Biochemist: The target is glutaredoxin 3 from Planctomycetia, possibly just one domain of it. Where does our nanobody sit?

Structural biologist: On a patch of strands, neighbouring loops and helix. Structures and binding effects alike come from prediction, so treat them as plausible guesses rather than measurements.

Biochemist: Here is the target: MSDHQVTIYTRAHCHLCDEAKELLERYGLQLALVDIDADAQLRQRYTTCVPVVIIDGKERFRGRVNEILLRRLLTSSQTPAE

And the starting nanobody, numbered sequentially rather than by an antibody scheme: QVQLVESGGGLVQPGGSLRLSCAASRSLSDMLVMGWYRQAPGKERESVASHYSSGSTYYADSVKGRFTISRDNAKNTVYLQMNSLKPEDTAVYYCTTLLRSSTRWSWGQGTQVTVSS

A model of the two together, with the target as the first chain:
Amino acid sequence: MSDHQVTIYTRAHCHLCDEAKELLERYGLQLALVDIDADAQLRQRYTTCVPVVIIDGKERFRGRVNEILLRRLLTSSQTPAE
Amino acid sequence: QVQLVESGGGLVQPGGSLRLSCAASRSLSDMLVMGWYRQAPGKERESVASHYSSGSTYYADSVKGRFTISRDNAKNTVYLQMNSLKPEDTAVYYCTTLLRSSTRWSWGQGTQVTVSS
């Protein structure tokens, strides 16, 4: 498993979702995708704010992923898995 | 908190079939999604199939029409029926789930599938 567990709540035909996936993949992150349209509670919760990016169990971004903040997060947490 | 135990892997000839099982330590009703990932030597882990609590399923393009994901709620078990196996399907297969109450995925230890002529 990679250094980070990354989950993206996403949906089809979502340009920002595609951009977030591409950006995160450029940093070598392996992504777990959750389709919000597959679950009514997820749809209700996230329809207006996808993508939602969870890194290591914590929500870090909604909508646009800030690359500067992403780099800081990844750099500060590049310790070996314990 | 959930433990996942995969079984059913093994060695099989091209064109053969295997059924993987993933037994969960708790009710499948607690899970938003359960699925299978695989990792071949030298490759990144990839999603193979997913089964959402709603009944929706996802399959990777490389396995559509050959693999079927299903569940047995009474046994707290998810299955992956793999038909028409190819050497390219050789990998360690991992069961995974995201609980409705969690932001972290839980993973099994994996089961080896080897397809060789």

What holds them together?

Structural biologist: The binder's CDR1 and CDR2 meet the target's stretch from Asp35 to Leu42. CDR3 reaches the strands carrying target Thr7 and Val34 and the loop at Asp56 and Gly57, while its Arg100 forms a salt bridge with target Asp39.

Biochemist: The starting nanobody is the current lead. How does its Y52F, R104I mutant fare?

Structural biologist: Predicted affinity decreases sharply, and the model cannot place it reliably. Binder Tyr52 in CDR2 and Arg104 in CDR3 hydrogen-bond to the backbone of target Asp35 and Asp56, respectively. Neither new side chain can do that, so either loss could matter.

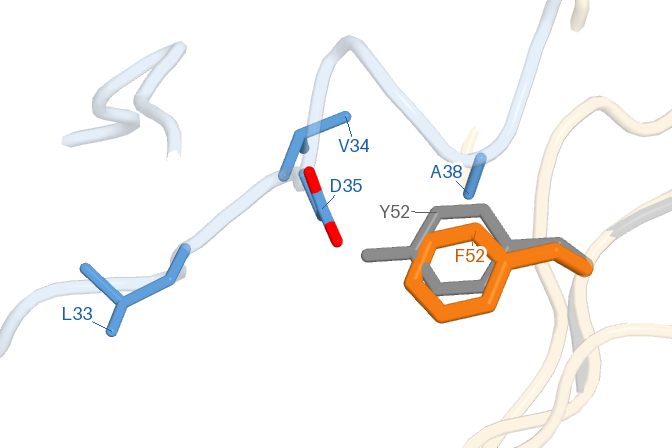
Y52F overlaid on the earlier pose near target Asp35 and Ala38, with the old side chain gray, the new orange and target residues blue. Dashes in these pictures mark polar contacts in a single prediction; a bond that most other predictions lack is treated as absent in the text.

Biochemist: What about S56T, R104Q and W105F?

Structural biologist: That mutant comes out ahead in the prediction and becomes the current lead. Binder Thr56 keeps serine's contact with target Ala38. Gln104 shifts the backbone hydrogen bond from target Asp56 to Gly57. Phe105 gives up tryptophan's hydrogen bond to target Thr7 but lies against Thr7, Ala32 and Val34, a largely nonpolar surface suited to a ring. Binder Arg100 loses its salt bridge, and no single mutation can claim the net gain.

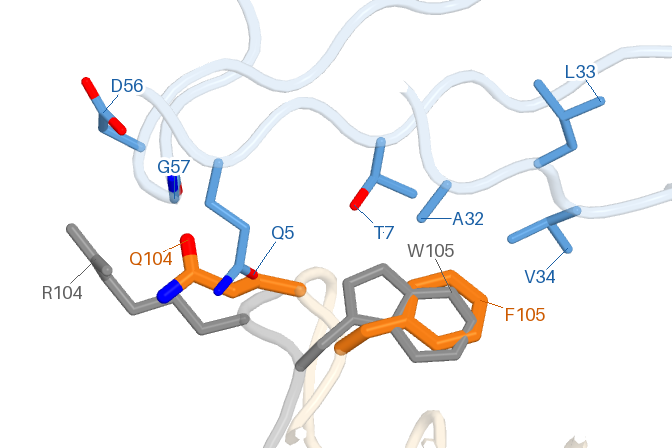
W105F and R104Q beside target Thr7, Ala32, Val34, Asp56 and Gly57.

Biochemist: And T56S, S102G and Q104D on that lead?

Structural biologist: Predicted affinity decreases. Binder Ser56 only grazes target Ala38, and position 102 in CDR3 stays marginal to target Tyr9. Asp104 actually adds a hydrogen bond to target Thr7, but its charge may be unwelcome near target Asp56.

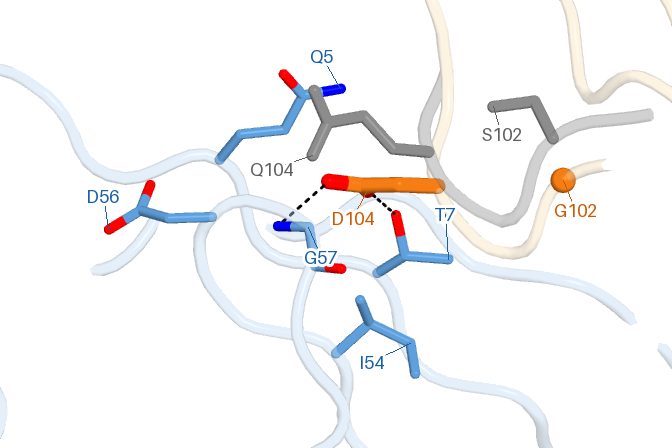
Q104D and S102G near target Thr7, Ile54, Asp56 and Gly57.

Biochemist: Suppose we make S54G, T56S and Q104R.

Structural biologist: The mutant comes out behind in the prediction. Glycine removes binder Ser54's hydrogen bond to the backbone of target Ala38, though Ser56 still touches that residue. Arg104 bonds to the target's Asp56 backbone instead of Gly57's. The missing serine hydroxyl is one plausible cost.

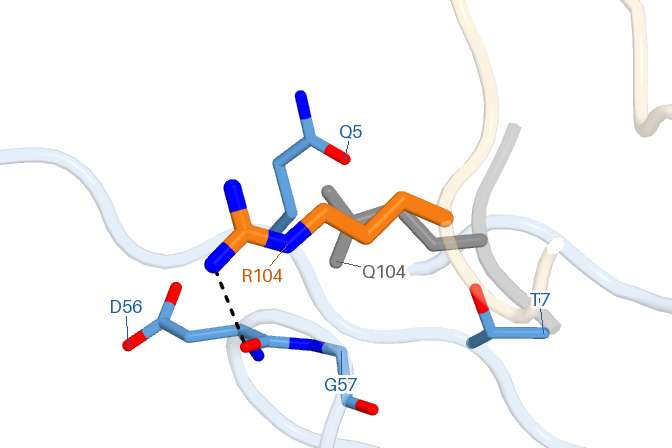
Q104R beside target Asp56 and Gly57.

Biochemist: How about L32N with T56S?

Structural biologist: There is a large decrease in predicted affinity, with no dependable pose. Binder Leu32 in CDR1 rests against target Leu42, a hydrophobic partner ill suited to asparagine. Other T56S mutants keep a pose, so I suspect L32N.

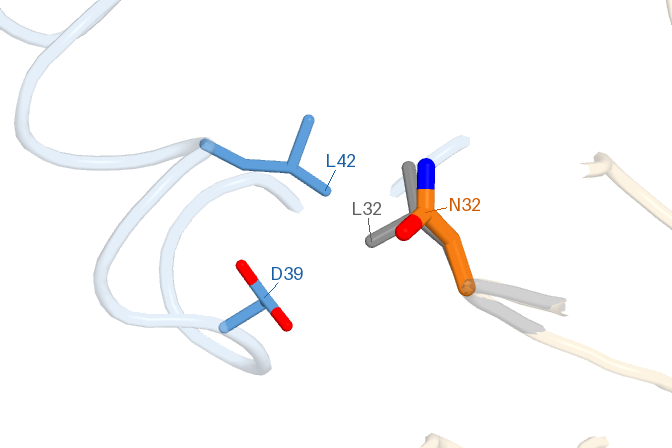
L32N overlaid on the earlier pose near target Asp39 and Leu42.

Biochemist: What happens with S54D, L98T and Q104G?

Structural biologist: This one falls far behind in the prediction, and its placement is uncertain. Aspartate cannot donate binder Ser54's hydrogen bond, and glycine removes the Gln104 side chain from target Gly57. Binder Leu98 in CDR3 only brushes target Tyr9 and Val34, so its part is unclear.

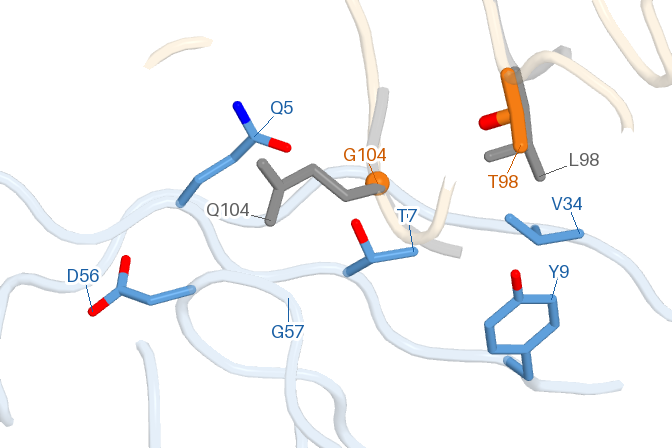
Q104G and L98T overlaid on the earlier pose near target Tyr9, Val34 and Gly57.

Biochemist: Take L32N, L98Y and R100L together.

Structural biologist: Predicted affinity decreases steeply, and no convincing complex forms. Binder Leu98 and Arg100 have only glancing contacts in the lead, the latter with target Gln41. Losing leucine against target Leu42 is again a suspect, though the bulkier Tyr98 could contribute.

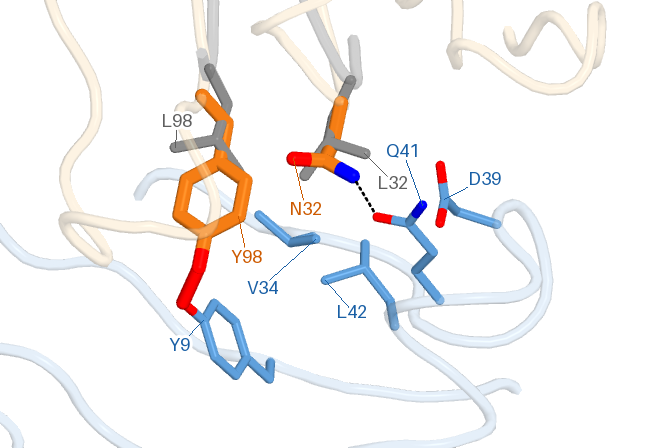
L98Y and L32N near target Tyr9, Val34, Asp39 and Leu42.

Biochemist: What do M31F and Y58S do?

Structural biologist: Predicted affinity increases, making this the current lead. Neither binder position, 31 in CDR1 or 58 in CDR2, holds a steady target contact before or after. Binder Thr103 gains a backbone hydrogen bond to target Thr7, but the contacts don't explain how these mutations bring that about.

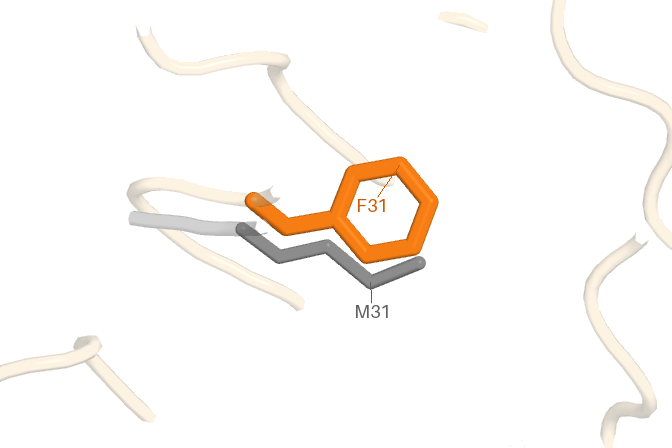
M31F, with no target residue close enough to draw.

Biochemist: From there, Y52W, S54G and T56H?

Structural biologist: They come out well behind in the prediction, without a trustworthy pose. All three binder positions face target Ala38. Larger rings at 52 and 56 may crowd it, while the hydroxyls of Tyr52 and Ser54, which bond to target backbone, are gone.

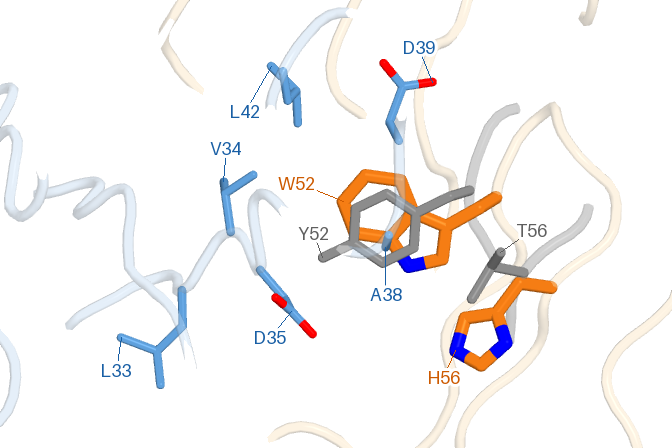
Y52W and T56H near target Asp35 and Ala38.

Biochemist: And S54D paired with Q104R?

Structural biologist: Predicted affinity decreases greatly, and the pose is unresolved. Binder Ser54 and Gln104 normally bond to the backbone of target Ala38 and Gly57. Arginine at 104 is compatible with a pose in other designs, which points toward Asp54, a poor partner for a backbone carbonyl.

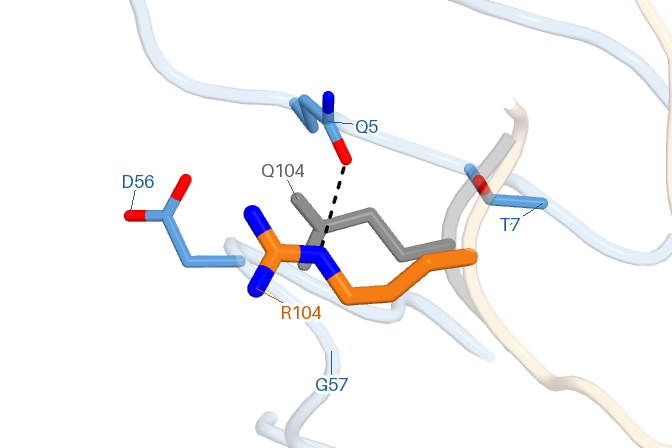
Q104R near target Asp56 and Gly57.

Biochemist: What of S54R with Q104H?

Structural biologist: That puts the mutant far behind in the prediction. Binder Arg54 merely skims target Asp39, and His104 skims Thr7 and Gly57. The former hydrogen bonds at both positions disappear, as does binder Thr103's to target Thr7. Apparently a complementary charge at 54 is not enough here.

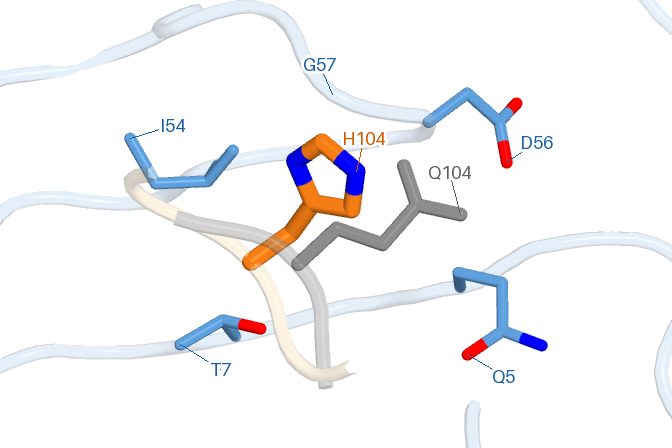
Q104H near target Thr7 and Gly57.

Biochemist: Consider L32F, S54I and F105P.

Structural biologist: Predicted affinity decreases heavily, and the model settles on no reliable arrangement. Phenylalanine may be too bulky for binder Leu32's place against target Asp39 and Leu42. Ile54 lacks a hydroxyl, and Pro105 takes the aromatic ring off target Thr7, Ala32 and Val34. Any of these could be responsible.

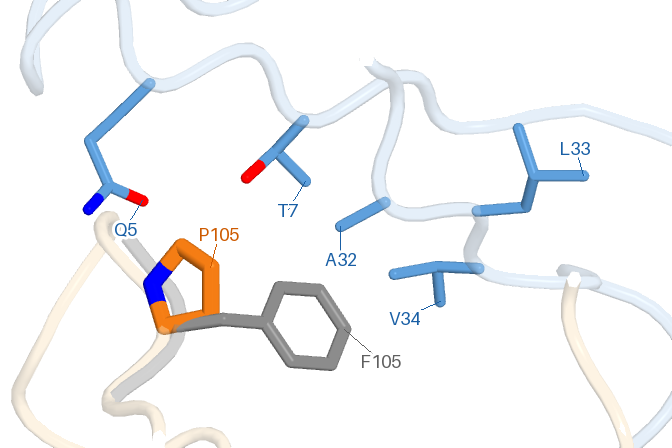
F105P overlaid on the earlier pose near target Thr7, Ala32 and Val34.

Biochemist: How does L98V with F105L compare?

Structural biologist: It comes out a long way behind in the prediction. Binder Val98 now touches target Thr7. Leu105 keeps target Ala32 but trades Thr7 and Val34 for Gln5 and Val6, and binder Thr103 loses its bond to Thr7. Hydrophobicity alone seems insufficient; the flat ring may fit these strands better.

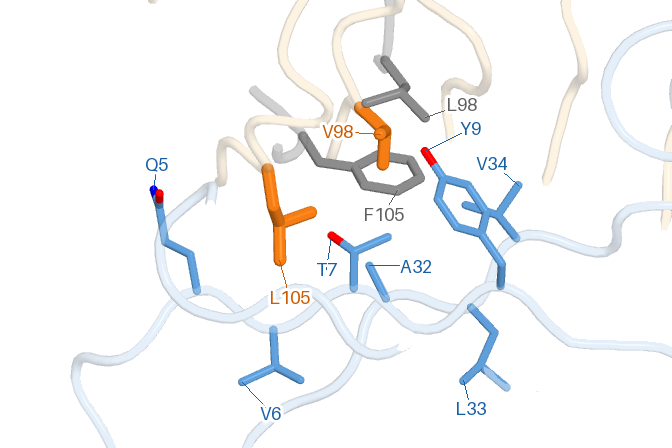
F105L and L98V beside target Gln5, Val6, Thr7, Ala32 and Val34.

Biochemist: And Y52V with T56D?

Structural biologist: A large decrease in predicted affinity follows, leaving no credible pose. Valine cannot make binder Tyr52's hydrogen bond to the target's Asp35 backbone. Aspartate replaces binder Thr56's contact at target Ala38 with a charge near an acidic stretch, which could also hurt.

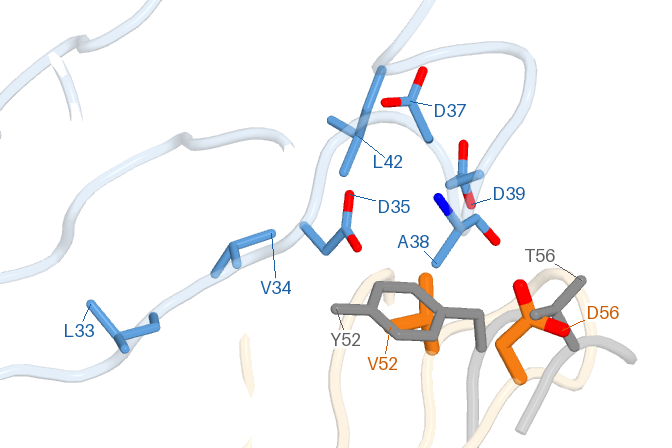
Y52V and T56D near target Asp35, Asp37, Ala38 and Asp39.

Biochemist: What about L28D and S53E?

Structural biologist: This mutant comes out ahead in the prediction and is now the current lead. Binder position 28 in CDR1 has no steady target contact either way. Glu53 in CDR2 puts a like charge near target Asp39, which serine only grazed, and that should be unfavourable. However, binder Arg100 regains its salt bridge to Asp39 and leans on target Gln41, while binder Thr103 bonds to the target's Gly57 backbone. Those indirect gains may outweigh the repulsion.

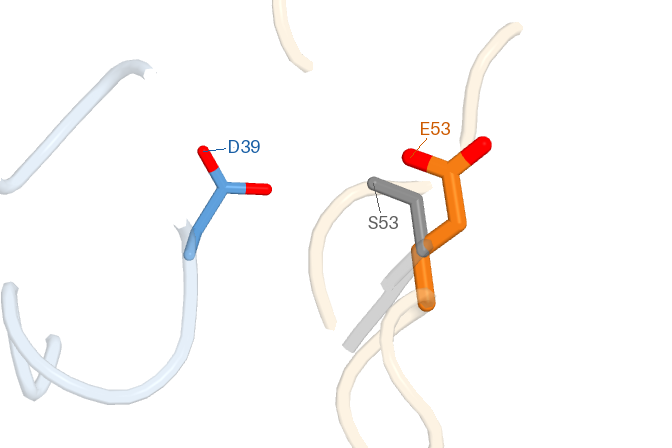
S53E beside target Asp39.

Biochemist: On that background, L32A and F105Y?

Structural biologist: Predicted affinity decreases markedly. Binder Ala32 hardly reaches target Asp39 and Leu42. Tyr105 keeps the ring contacts and adds a hydrogen bond to the target's Leu33 backbone, though binder Thr103 loses its bond to target Thr7. The shortened side chain at 32 looks the likelier cost, but tyrosine isn't cleared.

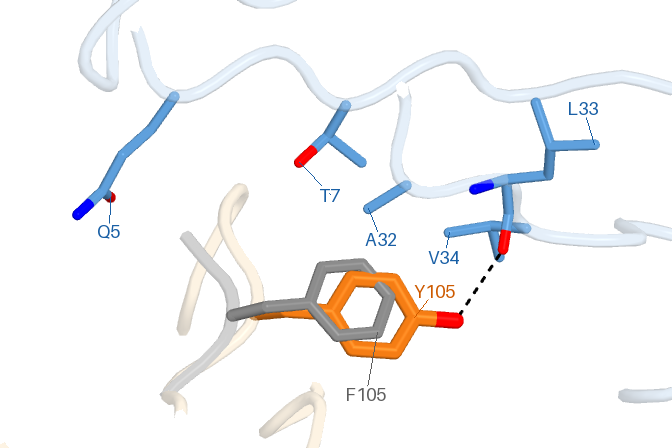
F105Y beside target Thr7, Ala32, Leu33 and Val34.

Biochemist: What comes of L32V with S54D?

Structural biologist: The mutant lands far behind in the prediction and docks differently. Binder Val32 leaves target Asp39 and Leu42 for faint contacts with Thr7, Tyr9 and Val34. Binder Asp54 forms a salt bridge with target Arg45 in place of serine's bond to Ala38, which apparently doesn't compensate for the original fit.

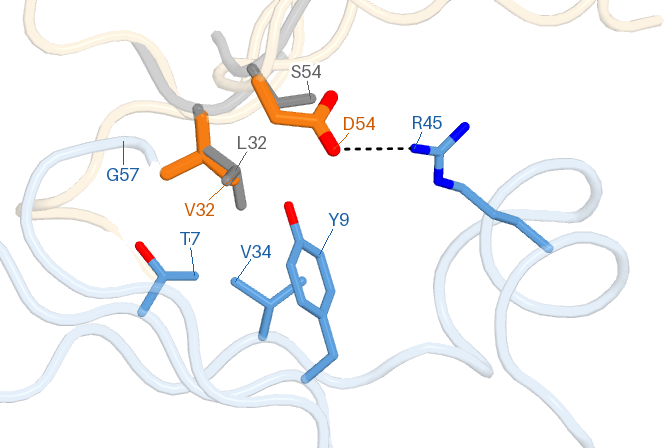
L32V and S54D near target Thr7, Tyr9, Val34 and Arg45, with the old binder overlaid on the mutant's pose.

Biochemist: And Y52L with T103G?

Structural biologist: Predicted affinity decreases substantially, with no secure placement. Leucine lacks binder Tyr52's hydroxyl for the target's Asp35 backbone. Glycine removes binder Thr103's side chain from target Ile54 and Gly57, and may loosen CDR3.

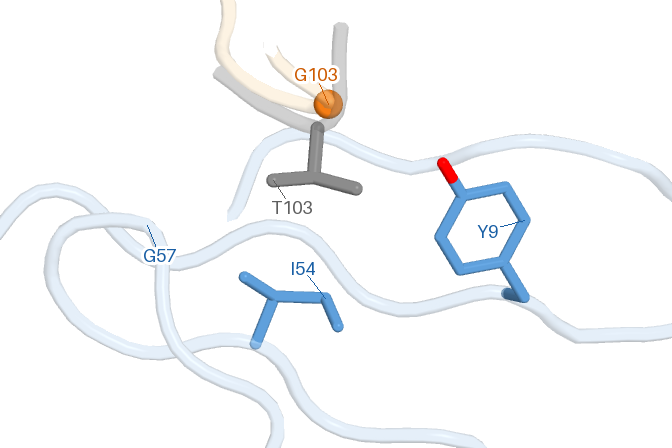
T103G overlaid on the earlier pose near target Ile54 and Gly57.

Biochemist: Which design is best overall?

Structural biologist: The one carrying L28D, M31F, S53E, S56T, Y58S, R104Q and W105F. It comes out far ahead of the start in the prediction, with a moderately confident interface.

Its sequence is: QVQLVESGGGLVQPGGSLRLSCAASRSDSDFLVMGWYRQAPGKERESVASHYESGTTSYADSVKGRFTISRDNAKNTVYLQMNSLKPEDTAVYYCTTLLRSSTQFSWGQGTQVTVSS

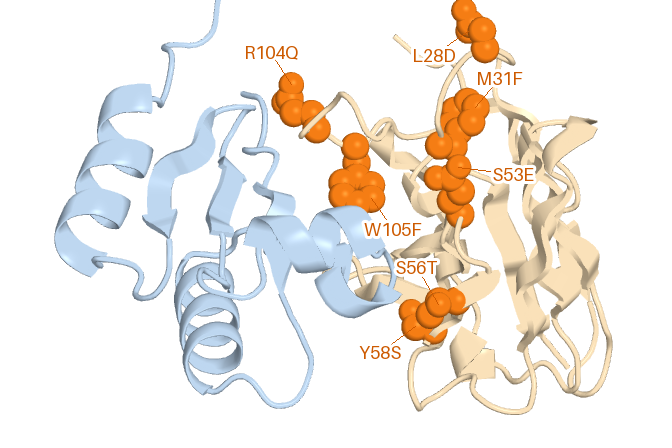
The final complex, with the target pale blue, the binder pale orange and side chains differing from the start as orange spheres.

Biochemist: So what does this target want from a binder?

Structural biologist: The predictions favor leucine at binder position 32 against target Leu42, and hydroxyl-bearing Tyr52, Ser54 and Thr56 around target Asp35 and Ala38. In CDR3 they favor Arg100 opposite target Asp39, Thr103 and neutral Gln104 by the Gly57 loop, and Phe105 over target Thr7, Ala32 and Val34. From the framework, binder Tyr37 and Trp107 cover target Ala32, and binder Arg45 hydrogen-bonds to target Gln30.

They disfavor shrinking Leu32 or making it polar, replacing Tyr52 or Ser54, acids at binder positions 54, 56 or 104, and losing the ring at 105. Since every mutant combines mutations, each of these preferences remains an inference.